Biochemist: The target is a possible phage-associated Lhr family helicase from Pseudomonadota: MLSYHFTKTQDNDSGIIYISTEFQIVNVTYMAIFSDDKDTLLFLEQDPTIAEIIQHKKTHSIKFAVKEYIETGNEDLYASPLNHQFGKTEIKALKSHLEKLVYEHYLLFKPDCYVFVADRPSLARMYSKMCCNPSSFMSDFETVSNLGDQQDCFIIKTPTYTGGNNEKNDRR

The starting binder is a nanobody, numbered sequentially: QLQLVESGGGLVQAGGSMRLSCAASRNVGSLYVGWHRQAPGKQRELVAKILFKFRNYADSVKGRFTISRDNTKNTVYLQMNSLKVEDTAVYYCAAKLTRRRPAYWGQGTQVTVSS

Predicted starting complex, target first:
Amino acid sequence: MLSYHFTKTQDNDSGIIYISTEFQIVNVTYMAIFSDDKDTLLFLEQDPTIAEIIQHKKTHSIKFAVKEYIETGNEDLYASPLNHQFGKTEIKALKSHLEKLVYEHYLLFKPDCYVFVADRPSLARMYSKMCCNPSSFMSDFETVSNLGDQQDCFIIKTPTYTGGNNEKNDRR
Amino acid sequence: QLQLVESGGGLVQAGGSMRLSCAASRNVGSLYVGWHRQAPGKQRELVAKILFKFRNYADSVKGRFTISRDNTKNTVYLQMNSLKVEDTAVYYCAAKLTRRRPAYWGQGTQVTVSS
């Protein structure tokens, strides 16, 4: 039984199909969006290190933001919510939600990998902690952290990922 | 690289309508795409933006301007109705992957609203 309700949307204007879900941390509602479109891949593939990992792979990008900011058009969509102190407890909750979202999305869609691009340094730190200290249910997933010129890209390889480029595990 | 080219600007009388186009060299459907404007002597301001199905507008243009896209042409539009002299500006199209990554900007198109 899944903990999250995933909604599939086909946006006729953009032609993009995306999957979204909502979660709450201390009365703040976040929206997470999974997208498998090639536009994100093309921008990321301009970095050769990232391209080597995601090229020719079924890849989903993940974005999340405070739902109110998305709906009101706040230019800083990834800012922490106003009047909300984001301490250790809230960071743990966010990490837990994001891990479980990835796990449950994988059970449904089985992509080869997931990509997160951190919009600010605090998000990069949280993604790094998520990648370095995975929950036990993520044990069959492999992470690659701090990619890109700004060290802002994080990749989770799923159990479906087949390493045509098994460079790091094959020196005999 | 992403290239963005604006068109459709020009001279229009107050109360009139105009549609701006932003032609992208590739699909930008999953990027933050926005129209910004800069009047002489003022800071550039966001006018409208689109991300997936979500569309947002500056308060000064709500109800008058509509952002849309044509998936088959890699083009984002700004339909501007009930134009006012205060809408006179250079209008820019921008697309960005995230806040931390640089935006790709077009070169702009002039809109002049005469009374």

Where does it sit?

Structural biologist: CDR1 meets the target helix around Phe43, CDR2 covers target strand residues Tyr18 and Ile33, and CDR3 reaches the acidic target loops bearing Asp119 and Asp152. Every structure here, and every gain, loss or neutral effect, is computed rather than measured.

Biochemist: What does Leu51→Ile + Lys96→Arg do to the nanobody?

Structural biologist: It is predicted to be harmless but no improvement, so the start remains the working design. Neither position, in CDR2 and CDR3 respectively, contacts the target steadily before or after.

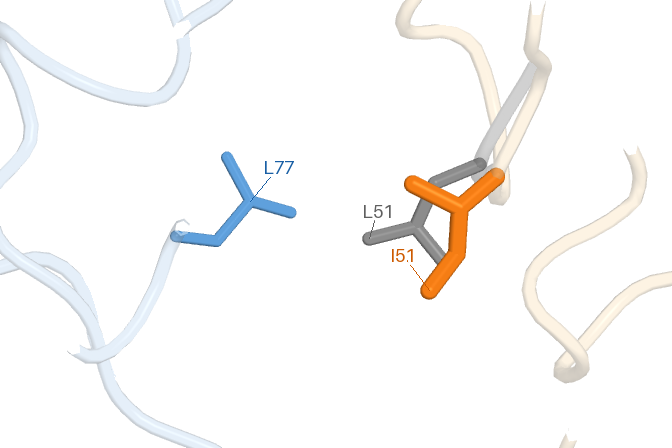
Leu51→Ile near target Leu77, with the old side chain gray, the new one orange and target residues blue. Dashes in these pictures mark polar contacts in a single prediction; the discussion ignores those that don't recur across predictions.

Biochemist: And Arg99→Lys + Tyr104→Glu, in CDR3?

Structural biologist: That variant ranks lower. Arg99 formed salt bridges with target Asp76 and Asp119, and Tyr104 lay against target Phe43. The variant cannot be placed reliably, so the cause is uncertain.

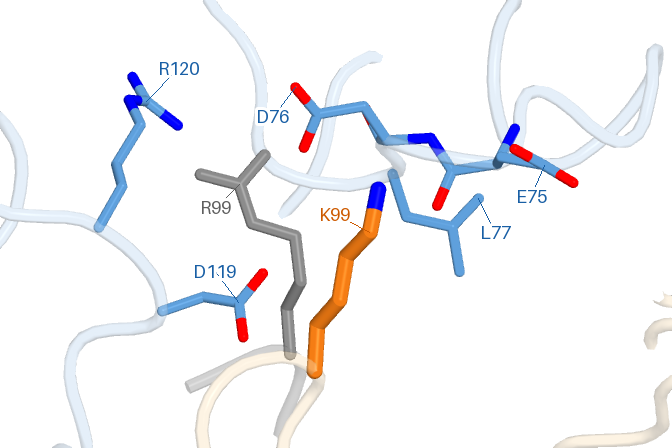
Arg99→Lys beside target Asp76, Asp119 and Arg120.

Biochemist: What about Lys53→Met + Leu97→Val?

Structural biologist: Computed binding goes up sharply, and this becomes the working design. In CDR2, position 53 trades a backbone hydrogen bond to target Asp11 for packing against target Thr9 and Tyr18. In CDR3, position 97 moves from target Leu44 to Phe43. Nonpolar side chains plausibly suit those rings, though either substitution could be responsible.

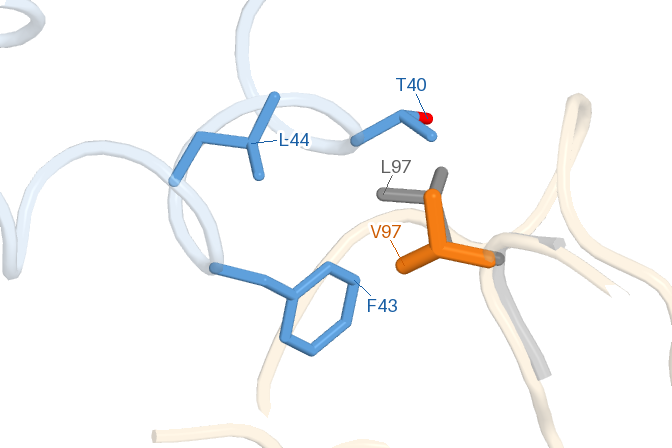
Leu97→Val with target Thr40, Phe43 and Leu44.

Biochemist: Tyr32→Gln + Arg55→Tyr?

Structural biologist: The pair is predicted to be helpful and is carried forward. CDR1 position 32 gives up contact with target Lys63 and Leu77. In CDR2, Tyr55 replaces salt bridges to target Asp11 and Asp13 with hydrogen bonds and packing, so a ring bearing a hydroxyl may suit these acids better than a positive charge.

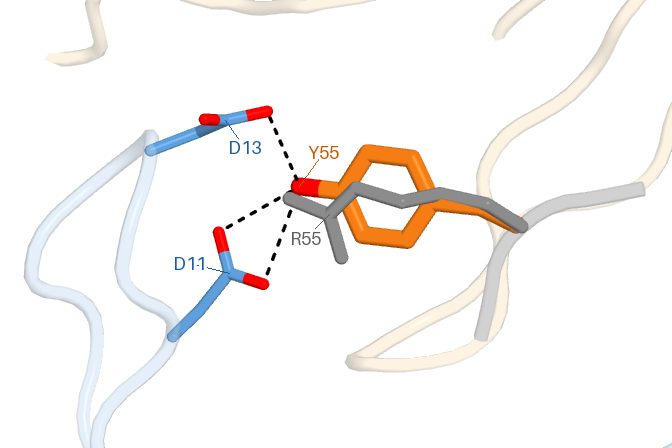
Arg55→Tyr with target Asp11 and Asp13.

Biochemist: How does Leu51→Ile + Lys96→Arg + Arg99→Ala fare?

Structural biologist: It ranks higher and becomes the working design. Arg99 paired with target Asp76 but sat near target Arg120, a like charge. Ala99 keeps the backbone hydrogen bond to target Asp119 and nestles against target Tyr78. The other substitutions were neutral earlier, suggesting that relieved repulsion helps. However, the background has changed, and position 51 moves from target Ile70 to Leu77. Arg96 makes no lasting contact.

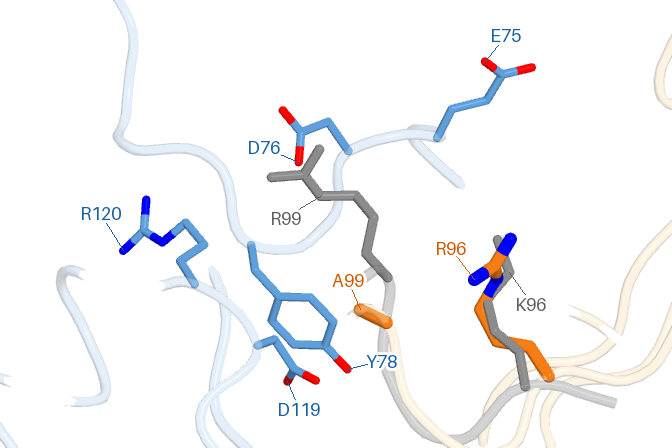
Arg99→Ala + Lys96→Arg with target Asp76, Tyr78, Asp119 and Arg120.

Biochemist: Gly29→Ile + Phe52→Val + Met53→Ser?

Structural biologist: Computed binding goes down steeply. Gly29 in CDR1 made a backbone hydrogen bond to target Asp39, while Phe52 and Met53 covered target Tyr18. Smaller CDR2 side chains might uncover that patch, but there is no dependable structure to confirm it.

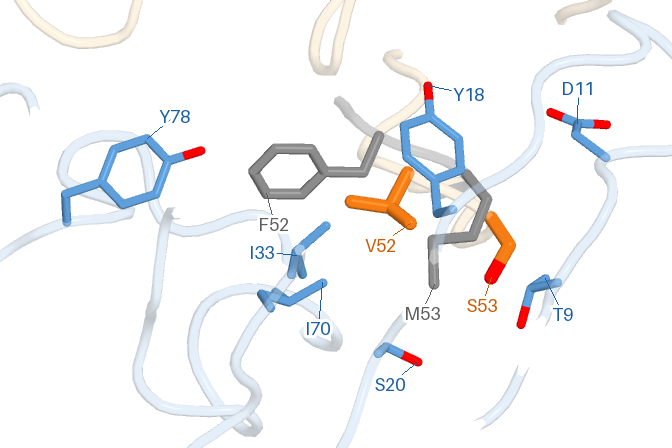
Phe52→Val + Met53→Ser with target Thr9, Tyr18 and Ile33.

Biochemist: What happens with Asn56→Asp + Thr98→Asn?

Structural biologist: It ranks far lower. In CDR2, Asn56 hydrogen-bonded to the backbone of target Glu71, whereas aspartate, lacking the amide donor, only grazes target Thr72 and Gly73. In CDR3, position 98 leaves target Val117 for Asp119, possibly sacrificing useful nonpolar contact.

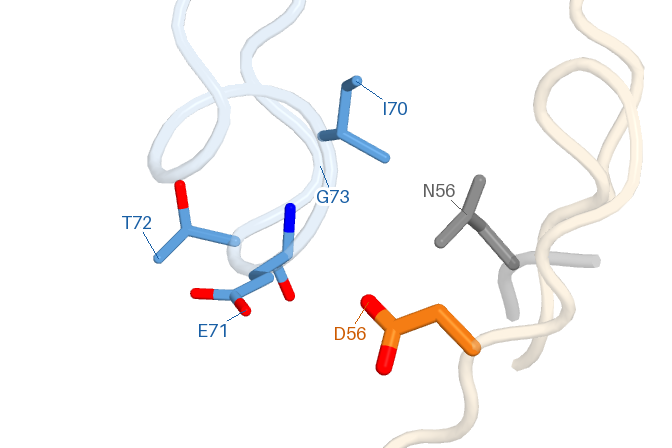
Asn56→Asp beside target Glu71, Thr72 and Gly73.

Biochemist: Ile51→Leu + Phe52→Tyr + Met53→Ser?

Structural biologist: This is expected to reduce affinity greatly. Tyr52 adds hydrogen bonds to target Ser35 and Lys63, and Ser53 to target Tyr18, but position 51 loses target Leu77 and position 53 loses target Thr9. The new polar bonds may not repay the lost packing and the cost of shedding water.

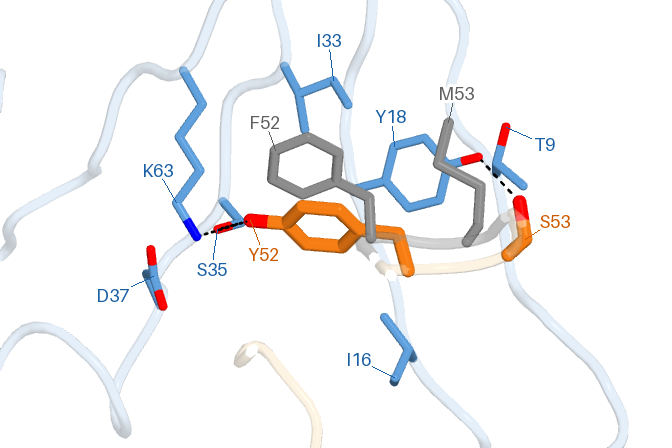
Phe52→Tyr + Met53→Ser with target Tyr18, Ser35 and Lys63.

Biochemist: And Met53→Lys + Ala99→Tyr + Arg100→Ile?

Structural biologist: Together they are predicted to be very harmful. Lys53 reaches target Thr9 but loses Tyr18. Tyr99, perhaps too bulky for alanine's place, lacks the backbone bond to target Asp119, and neighboring Ile100 no longer meets target Pro121.

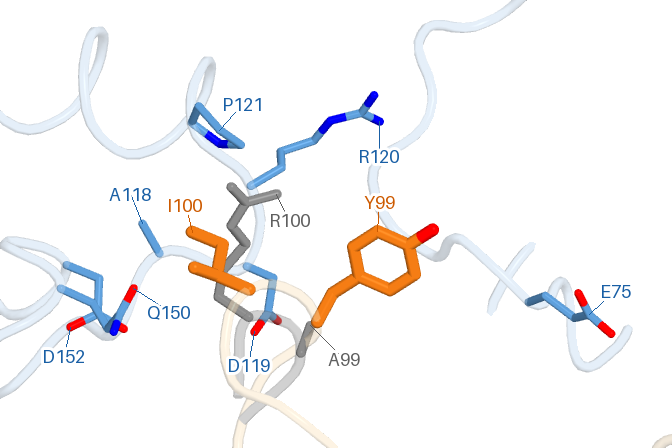
Arg100→Ile + Ala99→Tyr with target Glu75, Asp119 and Pro121.

Biochemist: Arg26→Ser + Lys49→Ser + Arg100→Ile?

Structural biologist: Computed binding goes far down. Arg26 in CDR1 rested on target Phe43, and Lys49 in CDR2 bonded to the backbone of target Gly73; the serines seem too short to reach. Ile100 gains target Asp152 but loses Arg120 and Pro121.

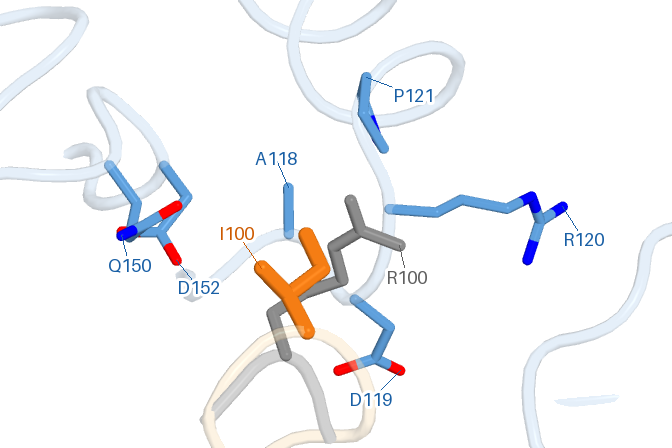
Arg100→Ile with target Asp119, Arg120, Pro121 and Asp152.

Biochemist: What of Leu31→Arg + Phe54→Leu + Arg100→Gln?

Structural biologist: That ranks much lower. In CDR1, Leu31 lay against target Asp39 and Thr40, while arginine merely brushes the latter. In CDR2, Leu54 retains target Ile70 but loses Met31 and Glu71. Gln100 gains a backbone bond to target Asp119 yet loses Pro121. Thinner packing across the loops may explain it.

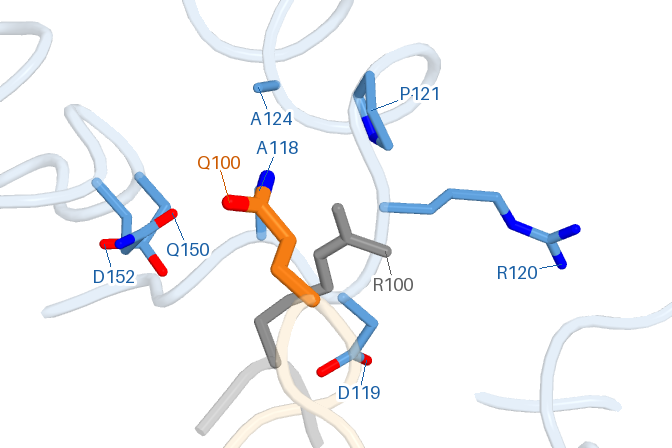
Arg100→Gln with target Asp119, Arg120 and Pro121.

Biochemist: Met53→Lys + Tyr55→Arg + Ala99→Arg?

Structural biologist: Restoring these starting residues is expected to reduce affinity substantially. The nanobody shifts, and although Lys53 still meets target Thr9 and Tyr18, Arg55 has no stable partner. Arg99 regains its salt bridges but again lies near target Arg120, which may offset them.

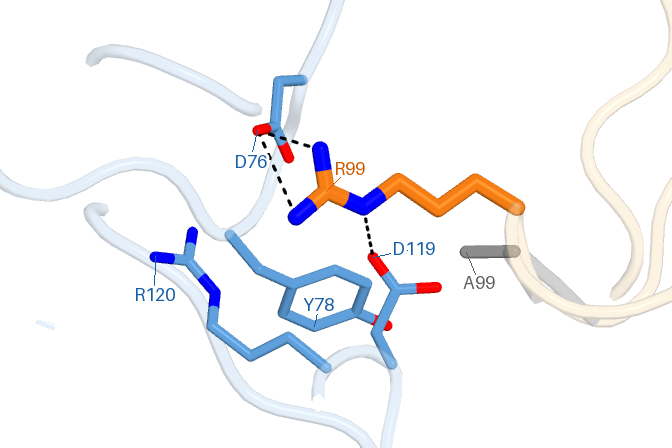
Ala99→Arg with target Asp76, Asp119 and Arg120.

Biochemist: How about Met53→Val + Tyr104→Ile?

Structural biologist: The pair is predicted to be strongly harmful. Val53 keeps target Tyr18 but exchanges Thr9 for Asp11 and Ile16, while Ile104 loses target Phe43. Being hydrophobic is apparently insufficient; reach or shape may matter too.

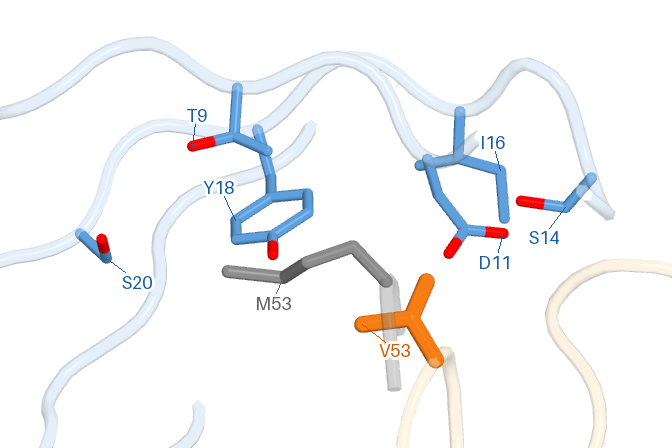
Met53→Val with target Thr9, Asp11, Ile16 and Tyr18.

Biochemist: Lys49→Asn + Phe54→Tyr?

Structural biologist: Computed binding goes down. Position 49 still bonds to target Gly73, and position 54 still covers target Met31, Ile70 and Glu71, so their own contacts do not explain it. Elsewhere, binder Asn56 loses its bond to the target backbone.

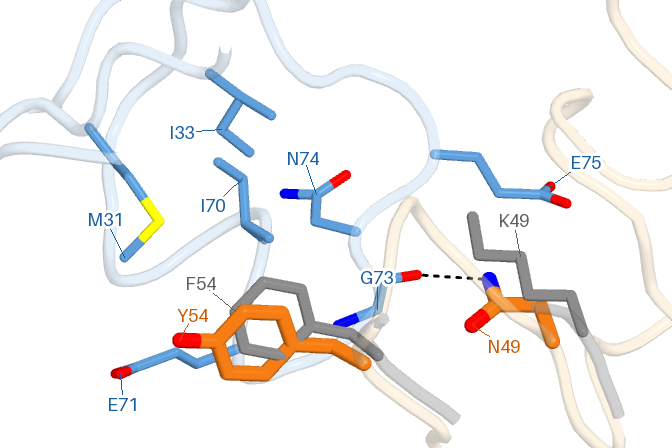
Phe54→Tyr + Lys49→Asn with target Met31, Ile70, Glu71 and Gly73.

Biochemist: And Asn56→Met + Arg100→His?

Structural biologist: This variant ranks far lower. Met56 stays against target Gly73, but its side chain cannot donate a hydrogen bond to target Glu71. His100 falls short of target Pro121. CDR1's backbone bonds to target Asp39 also disappear, so the cost may be spread out.

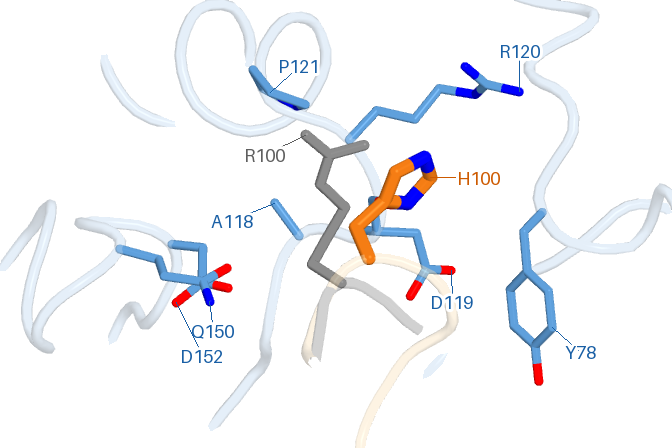
Arg100→His with target Asp119, Arg120 and Pro121.

Biochemist: Met53→Lys + Tyr55→Arg + Thr98→Ser?

Structural biologist: Computed binding goes down markedly. Arg55 forms a salt bridge with target Asp13, but Lys53 only skims target Tyr18. Ser98, lacking threonine's methyl group, hardly reaches target Val117. The charge pair seemingly cannot make up for looser packing.

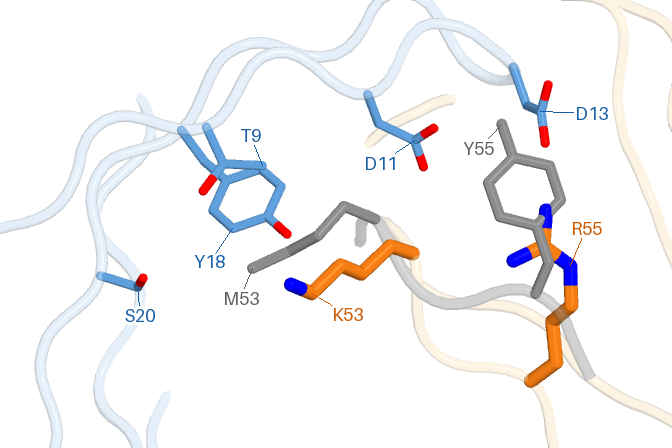
Met53→Lys + Tyr55→Arg with target Asp11, Asp13 and Tyr18.

Biochemist: What does Phe52→Leu + Met53→Phe + Tyr55→Arg do?

Structural biologist: It is expected to reduce affinity considerably. Leu52 loses target Lys63, Phe53 keeps methionine's partners and adds target Ile33, and Arg55 pairs with target Asp11 and Asp13. Binder Leu2 and Arg26 leave target Phe43, so reshaping CDR2 may unsettle distant contacts.

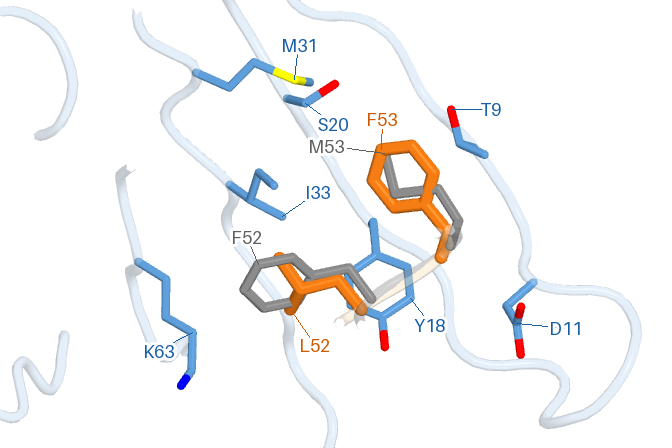
Met53→Phe + Phe52→Leu with target Thr9, Tyr18, Ile33 and Lys63.

Biochemist: Which design ranks highest overall?

Structural biologist: The one carrying Tyr32→Gln + Leu51→Ile + Lys53→Met + Arg55→Tyr + Lys96→Arg + Leu97→Val + Arg99→Ala. It ranks far above the start, with moderate confidence in its predicted interface. Its sequence is: QLQLVESGGGLVQAGGSMRLSCAASRNVGSLQVGWHRQAPGKQRELVAKIIFMFYNYADSVKGRFTISRDNTKNTVYLQMNSLKVEDTAVYYCAARVTARRPAYWGQGTQVTVSS

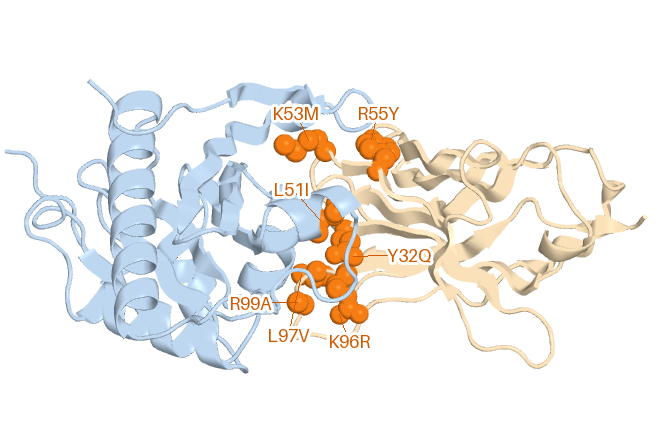
The final complex, with the target pale blue, the binder pale orange and side chains that differ from the start as orange spheres.

Biochemist: So what does this target want from a binder?

Structural biologist: Substitutions came in groups, so individual preferences are inferences. In CDR2, the predictions favor aromatic Phe52 and flexible, nonpolar Met53 over target Tyr18, and Phe54 against target Met31 and Ile70. Around these, they favor neutral hydrogen-bond donors: Tyr55 for target Asp11 and Asp13, and Asn56 for the target backbone.

They also favor keeping binder Gly29, Ser30 and Leu31 against target Asp39, with compact Val97 and aromatic Tyr104 on target Phe43. Elsewhere in CDR3, they favor Thr98 on target Val117, a small residue at 99, long Arg100 reaching target Pro121, and Arg101 paired with target Asp149 and Asp152. They argue against positive charge at binder positions 53, 55 and 99 despite the nearby acids, and against trading close packing for extra polar bonds.